Researcher: The target is a nuclear transport factor 2 family protein from Alphaproteobacteria.

Target sequence: MIRRTEAMTLAFNTGEARQWYELARPADDVTLMAPFGGPTVRGFDSGPDYLARLSRLYRNGDARLEGMEAYASEDLIVLAFVERQRIEVHGLPSQDWSLRVTQVYRRDGADWELVHRHADPMVRALPLERVAAIARGD

Starting minibinder: SLASRAELLRMAERVREMLDDPDADREEIEAAFSEFRSADFQAVFGGEPDLDEVEDRYEEALARLRAR

The two are predicted to dock like this:
């Protein structure tokens, strides 16, 4: 599962949304907590129009997974790691876009499906006062 | 909260109007465009439907801003 998680991350970061979809196999009940905050996204639209829009968000990115922790049972795999990556994000110049990530996979017959991803950009520790301001919405 | 399609179109129109105004300040245009970019990015990630017109306006605004 670890190598597949790295492959799907690279696919997403290079604008290959169809390839990401085929590798991730998001469940009908998948939940995604985006690295920029906001409400939890539930479900995934695999239609070609949405995949095309999604493919334009990230360009020319790389990916390397670091600090991998894996927790497994018969029916669930939980991976916790850091995505080390530089990406052209939505027309911005290439920048550090490293994220702390938790991904949860559920067994689906002989294979695994993505049921949850949580990410945040707080790889570097922030001063407490800045964290408090973020929490207040400042 | 995520911007709706209607809010995104209003942001796009504000940016277009500023780009059309020869007296508009570049820093103000860039600030308005930055707000639009952020809202659009979040709406696409959030799966907001029917964004083709918004995306067309976004790409046009980006191209015009880069040409200045």
């Amino acid at each position: 599962m670890i190598r597949r998680t790295e492959a799907m991350t690279l696919a997403f970061n290079t604008g290959e949304a169809r390839q990401w979809y085929e590798l991730a196999r998001p469940a009908d009940d998948v939940t995604l907590m985006a690295p920029f905050g906001g409400p939890t996204v539930r479900g995934f639209d695999s239609g070609p129009d949405y995949l095309a829009r999604l493919s334009r968000l990230y360009r020319n990115g790389d990916a390397r997974l670091e600090g991998m922790e894996a927790y497994a049972s018969e029916d669930l795999i939980v991976l916790a790691f850091v995505e080390r990556q530089r990406i052209e994000v939505h027309g911005l110049p290439s920048q550090d876009w490293s994220l702390r990530v938790t991904q949860v996979y559920r067994r689906d017959g002989a294979d695994w499906e993505l049921v949850h991803r949580h990410a945040d950009p707080m790889v570097r520790a922030l001063p407490l006062e800045r964290v408090a301001a973020i929490a207040r919405g400042d | 909260s995520l911007a709706s399609r209607a809010e995104l179109l209003r942001m796009a129109e504000r940016v277009r109007e500023m780009l059309d105004d020869p007296d508009a300040d570049r820093e103000e245009i860039e600030a308005a465009f930055s707000e639009f970019r952020s809202a659009d990015f979040q709406a696409v990630f959030g799966g907001e439907p029917d964004l083709d017109e918004v995306e067309d306006r976004y790409e046009e605004a980006l191209a015009r801003l880069r040409a200045r």

Modeller: All structures, and all verdicts on whether binding gains, loses or holds, are computed rather than measured.

Researcher: The first trial is R37Y+Q42I, in binder helix 2. R37 lies against target H90 and L92, and Q42 against target F36. What happens?

Modeller: Predicted affinity falls sharply, so the start remains the reference. No reliable complex emerges to show which mutation is responsible.

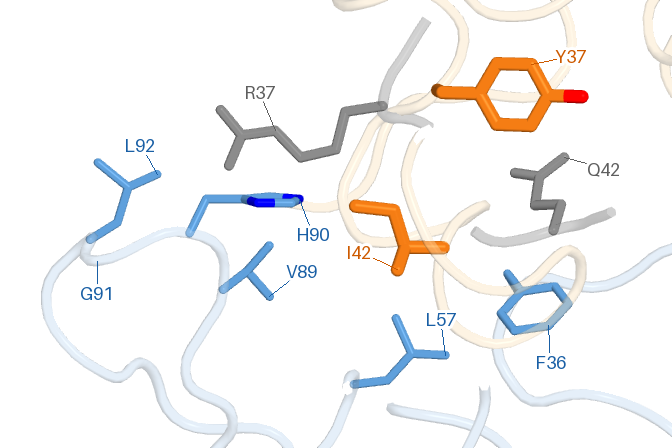
R37Y+Q42I near target F36, H90 and L92, with old side chains gray, new ones orange and target residues blue. These views use one predicted model apiece and draw its polar contacts as dashes; some don't hold up in repeat predictions, and the text doesn't count them.

Researcher: What about E48Q+L51I, in the binder's loop? E48 has no stable contact, and L51 grazes target R53.

Modeller: Predicted binding is improved, making this the reference. I51 rests against target R53, Q48 brushes it, and binder R37 gains a hydrogen bond to the target's G91 backbone. Closer loop packing may contribute.

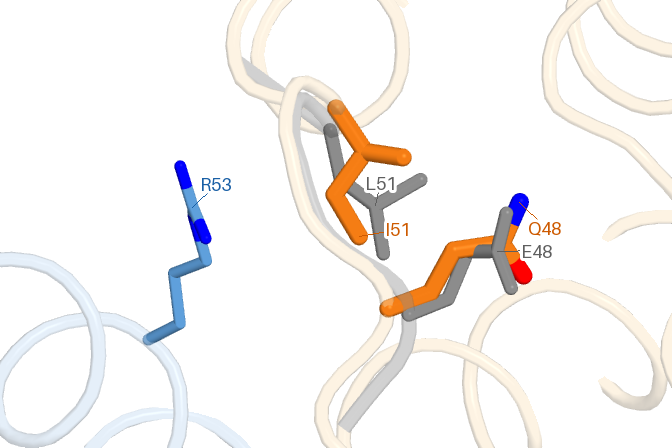
E48Q+L51I beside target R53.

Researcher: And E27A+E55L+Y58F? E27, in helix 2, makes no lasting contact. In helix 3, E55 touches target R53, while Y58 touches target H90 and hydrogen-bonds to its backbone.

Modeller: This outperforms in silico and is carried forward. L55 spans target R53 and R56, perhaps suiting their hydrocarbon stems, and F58 keeps target H90 without the hydroxyl. Binder D56, E59 and R66 gain salt bridges to target R56, R59 and E88 respectively, though binder Q42, V44 and I51 lose contacts.

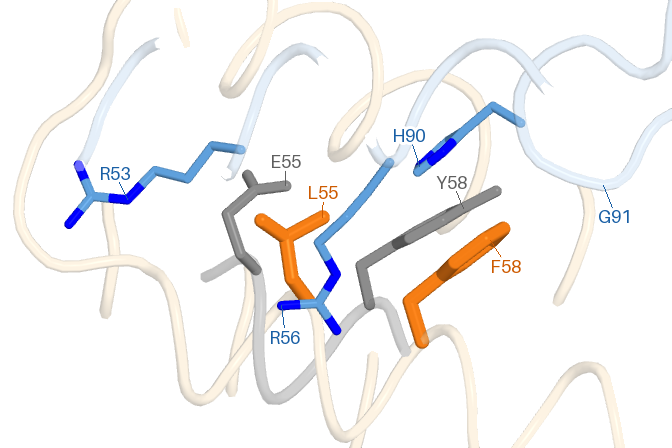
E55L+Y58F with target R53, R56, H90 and G91.

Researcher: In helix 3, E59 now pairs with target R56 and R59, and R66 with target E88. What does E59D+R66A do?

Modeller: It is expected to hurt badly. The binder shifts, D59 pairs with target R53 and R56, and A66 loses contact. The shorter acid or the missing positive charge could be responsible.

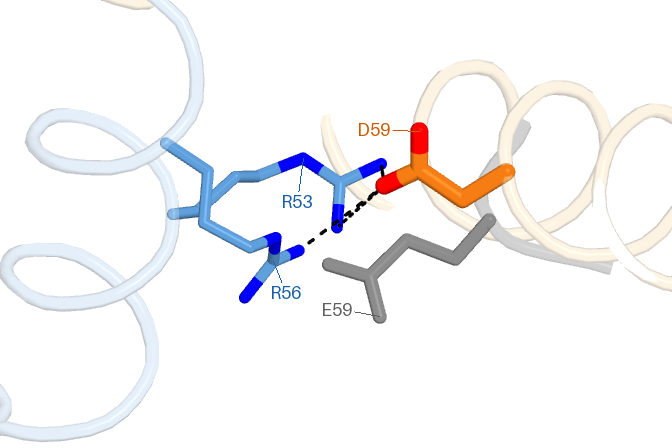
E59D near target R53 and R56, with the old binder superposed on the new pose.

Researcher: How about R37T+V44S? R37 contacts target H90 and L92, and V44, further along helix 2, contacts target R53 and L57.

Modeller: Predicted binding is greatly reduced, and the binder's placement becomes uncertain. Threonine may lack arginine's reach, and serine may be too polar beside target L57.

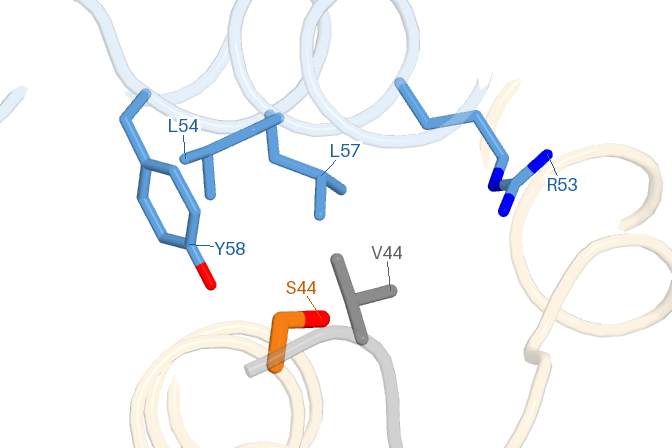
V44S with target R53, L54, L57 and Y58.

Researcher: Next is D52N+F58L, in helix 3. D52 forms a salt bridge with target R53, and F58 leans on target H90.

Modeller: It underperforms severely in silico, with no dependable pose. Losing the charge, the aromatic ring or both may explain it.

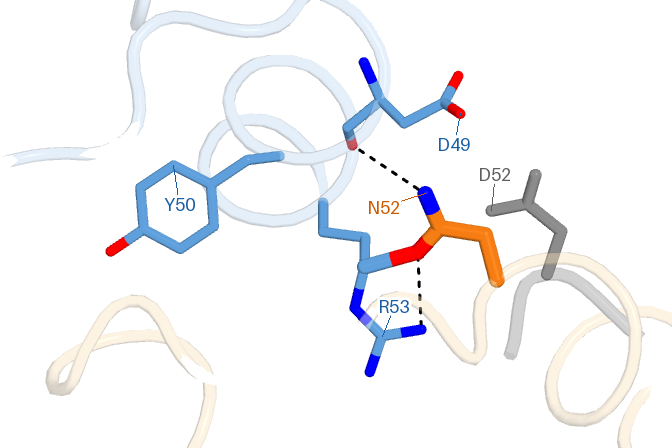
D52N with target D49, Y50 and R53.

Researcher: And F45V+F58V? F45, in helix 2, touches target A34, F36 and L57, with a backbone hydrogen bond to target Y50. F58 meets target H90.

Modeller: Predicted affinity drops steeply, and the complex is uncertain. Valine is small and a poor helix former, which could matter at either site.

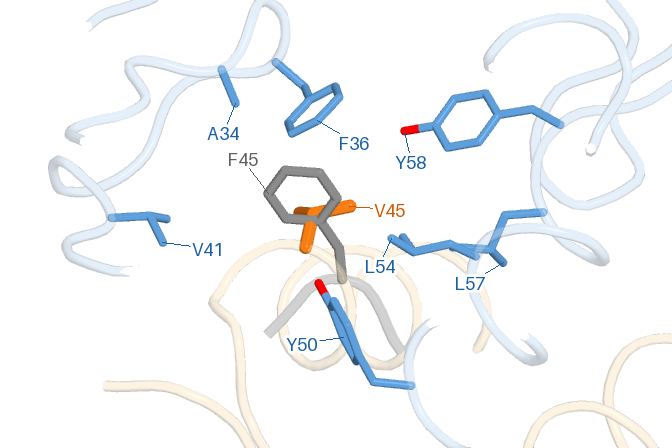
F45V among target A34, F36, Y50 and L57.

Researcher: F45K+A61L changes that same phenylalanine, plus a helix 3 alanine without stable target contact. How does it fare?

Modeller: Predicted affinity rises, and this becomes the reference. K45 still lies against target F36 and L57, presumably through its hydrocarbon stem. L61 makes no lasting contact, and binder F41 loses target Y58. The contacts don't explain the gain.

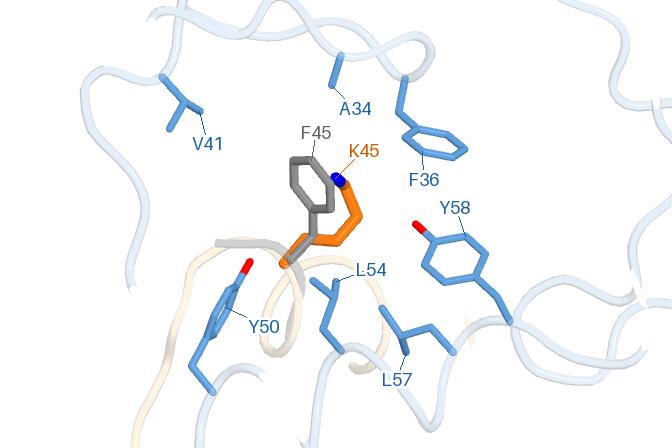
F45K among target A34, F36, Y50 and L57.

Researcher: What of R37V+F58I+R66Q? R37 engages target H90, G91 and L92, F58 touches target H90, and R66 now only skims target E88 and G91.

Modeller: The combination is expected to hurt greatly, and no trustworthy pose appears. Shorter, branched side chains may fail to enclose target H90.

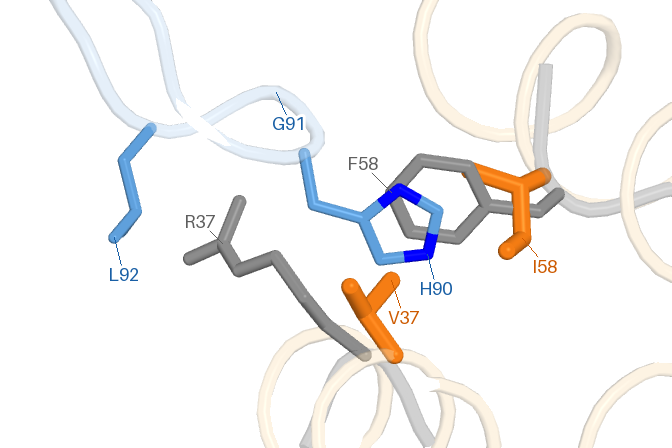
R37V+F58I overlaid on the earlier pose, beside target H90, G91 and L92.

Researcher: Then F41L+V44A+R66L? F41, in helix 2, nestles among target F36, L57, V89 and H90. V44 meets target R53 and L57, and R66 has those same faint contacts.

Modeller: Modelled binding is much weaker, without a clear placement. Shrinking binder positions 41 and 44 plausibly leaves the hydrophobic patch underfilled.

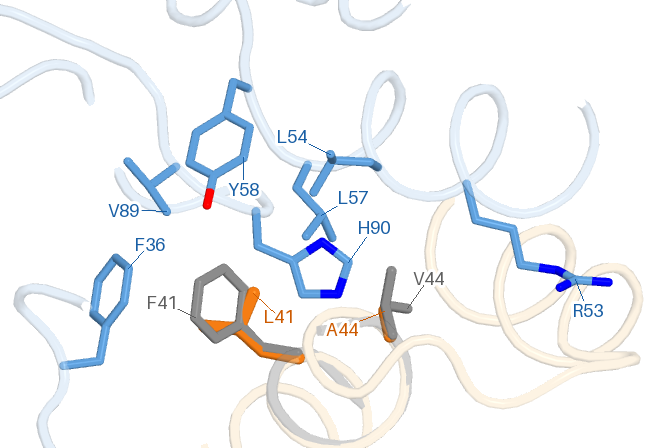
F41L+V44A overlaid on the earlier pose, near target F36, R53, L57 and V89.

Researcher: Consider L55A+R66W. L55 covers target R53 and R56, while R66 grazes target E88 and G91.

Modeller: Predicted affinity falls a long way. A55 scarcely reaches target R56, W66 only brushes target G91, and binder L62 loses its contact with that glycine. Alanine is probably too small here, though tryptophan may share the blame.

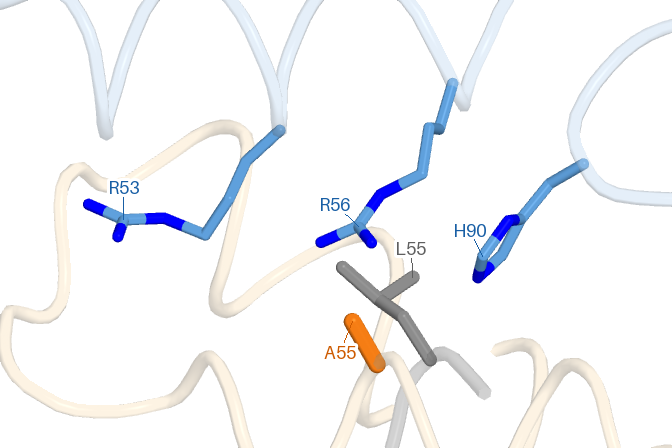
L55A with target R53, R56 and H90.

Researcher: P49I+L55Y replaces the same leucine and a loop proline that lightly touches target R53. What follows?

Modeller: A large loss in predicted binding. I49 makes a backbone hydrogen bond to target R53, which binder I51 also meets, but Y55 retains only target R56. Binder D56 and E59 lose their bridges to that arginine, and binder L62 leaves target G91. Tyrosine's bulk may disturb the charge pairs.

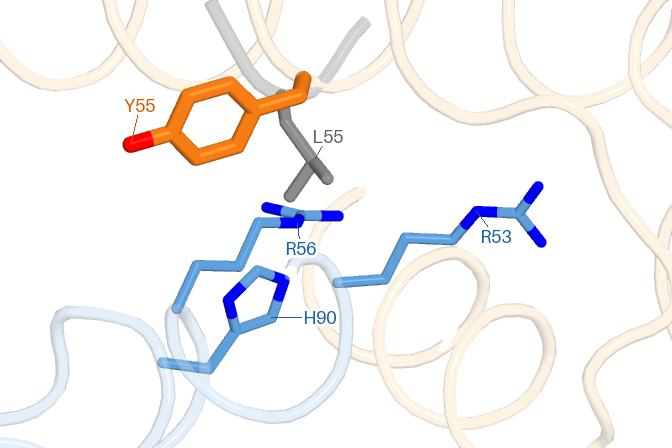
L55Y with target R53, R56 and H90.

Researcher: And F41Y+V44P? F41 sits among target F36, L57, V89 and H90, and V44 against target R53 and L57.

Modeller: It heavily underperforms in silico, with no credible complex. Proline probably distorts helix 2, so tyrosine cannot be judged separately.

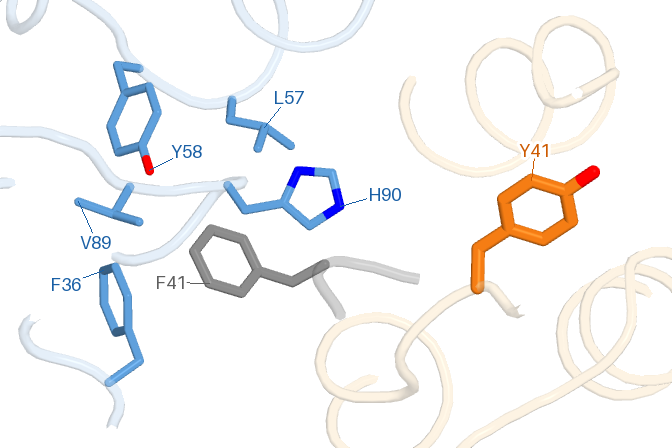
F41Y overlaid on the earlier pose, among target F36, L57, V89 and H90.

Researcher: What about K45E+L55Y? K45 touches target F36 and L57, and L55 target R53 and R56.

Modeller: Predicted binding is sharply reduced. E45 adds packing and a hydrogen bond with target Y58, yet Y55 again misses target R53. The bridges to target R56 and binder L62's contact also vanish again, casting suspicion on the tyrosine.

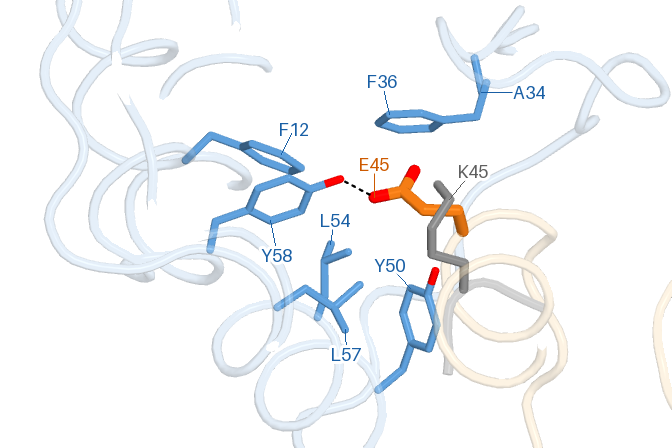
K45E with target F36, L57 and Y58.

Researcher: And K45F+L55Y, at those same positions?

Modeller: This too is expected to hurt substantially. F45 packs broadly against target F12, A34, F36, L54, L57 and Y58, and binder F41 and Q42 regain contacts, but the same helix 3 losses recur. Extra hydrophobic contact apparently cannot offset them.

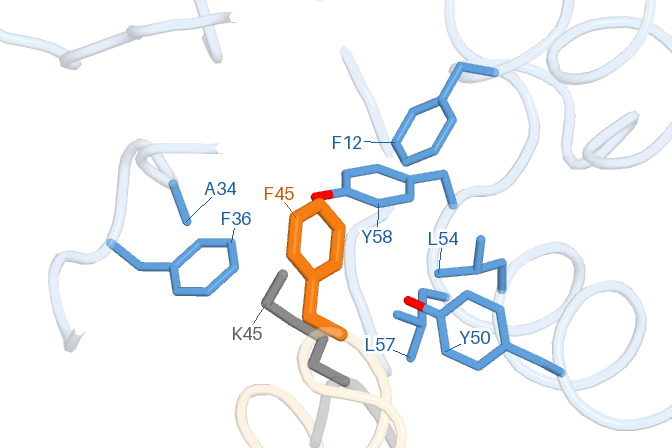
K45F with target F12, A34, F36, L54, L57 and Y58.

Researcher: Next is D40L+K45R+D52H. D40, in helix 2, hydrogen-bonds to target H90, K45 touches target F36 and L57, and D52 pairs with target R53.

Modeller: Computed affinity plunges, and the pose is unresolved. Removing acids likely sacrifices polar anchors on an arginine-rich surface, though K45R could contribute.

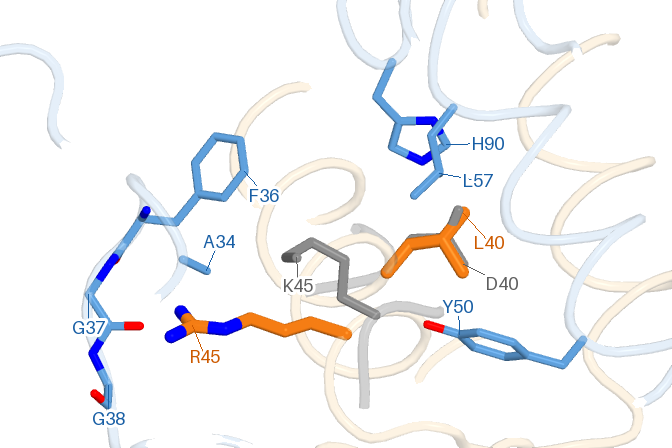
D40L+K45R overlaid on the earlier pose, near target F36, L57 and H90.

Researcher: How does V44I+D52Y do? V44 contacts target R53 and L57, and D52 bridges to that arginine.

Modeller: It falls far below the reference in silico. I44 keeps only target L57. Y52 touches target D49, A52 and R53 and hydrogen-bonds to the D49 backbone. The binder's loop gains contacts, while its L62 loses target G91. The additions may not repay the lost salt bridge.

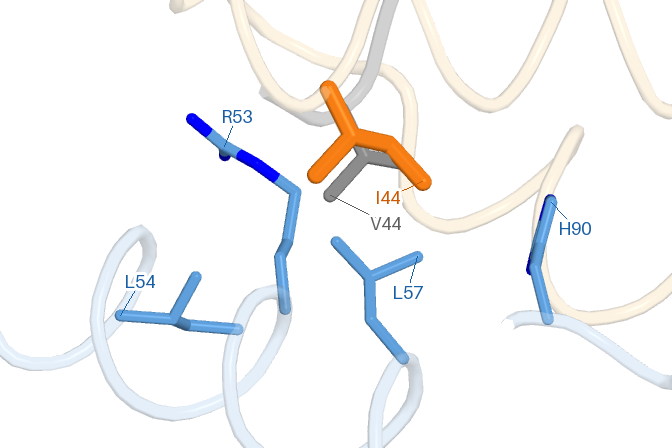
V44I with target R53, L54, L57 and H90.

Researcher: And L55Y+F58T, where L55 lies across target R53 and R56, and F58 against target H90?

Modeller: Predicted binding drops markedly, with no reliable placement. Threonine offers target H90 no ring, perhaps compounding the trouble associated with Y55.

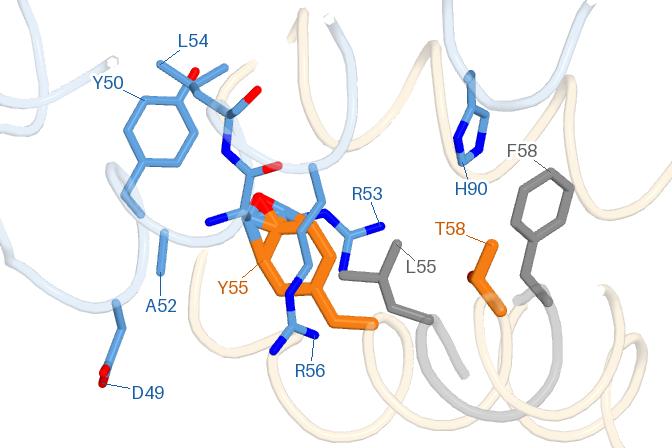
L55Y+F58T with target R53, R56 and H90.

Researcher: What does R37K+P49E do? R37 touches target H90 and L92 and hydrogen-bonds to the target's G91 backbone. P49 skims target R53.

Modeller: Expected affinity is far lower, and the complex is uncertain. Lysine keeps the charge, so arginine's flat, hydrogen-bonding tip may matter, or losing proline may loosen the loop.

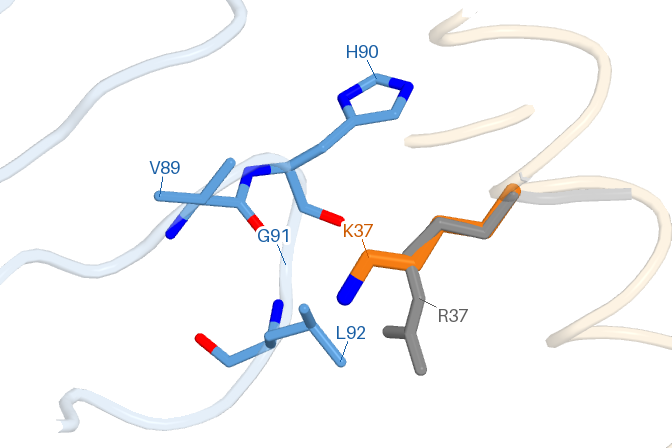
R37K overlaid on the earlier pose, beside target V89, H90, G91 and L92.

Researcher: Which design is best overall?

Modeller: The one carrying E27A+F45K+E48Q+L51I+E55L+Y58F+A61L. It far outperforms the start in silico, with a confidently predicted interface.

Final sequence: SLASRAELLRMAERVREMLDDPDADRAEIEAAFSEFRSADFQAVKGGQPDIDEVLDRFEELLARLRAR

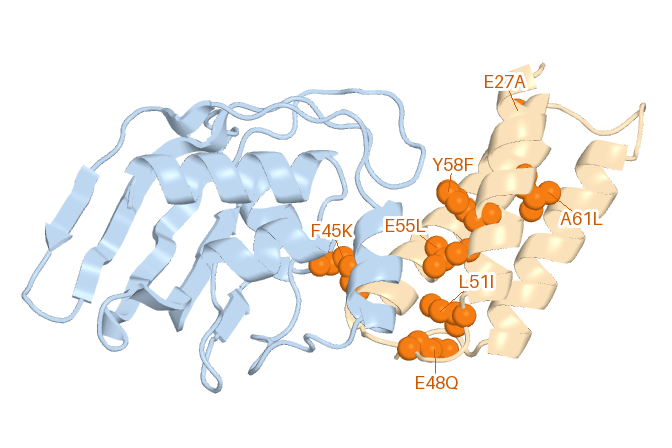
The final complex, with the target pale blue, the binder pale orange and side chains differing from the start as orange spheres.

Researcher: What does this target want from a binder?

Modeller: Mutations came in groups, so individual preferences are inferences. Around the target's H90 loop, the predictions favor a binder with arginine at 37, aspartate at 40, an aromatic ring at 58 and leucine at 62. Against the target's F36 and L57 patch, they favor binder F41 and V44, with lysine or phenylalanine accommodated at 45. For target R53 and R56, they favor leucine at binder position 55, surrounded by the acids D52, D56 and E59.

They disfavor combinations that shrink these anchors, remove those acids, put proline in helix 2 or place tyrosine at 55. Added packing is not expected to help when it comes at the cost of the salt bridges to target R53 or R56.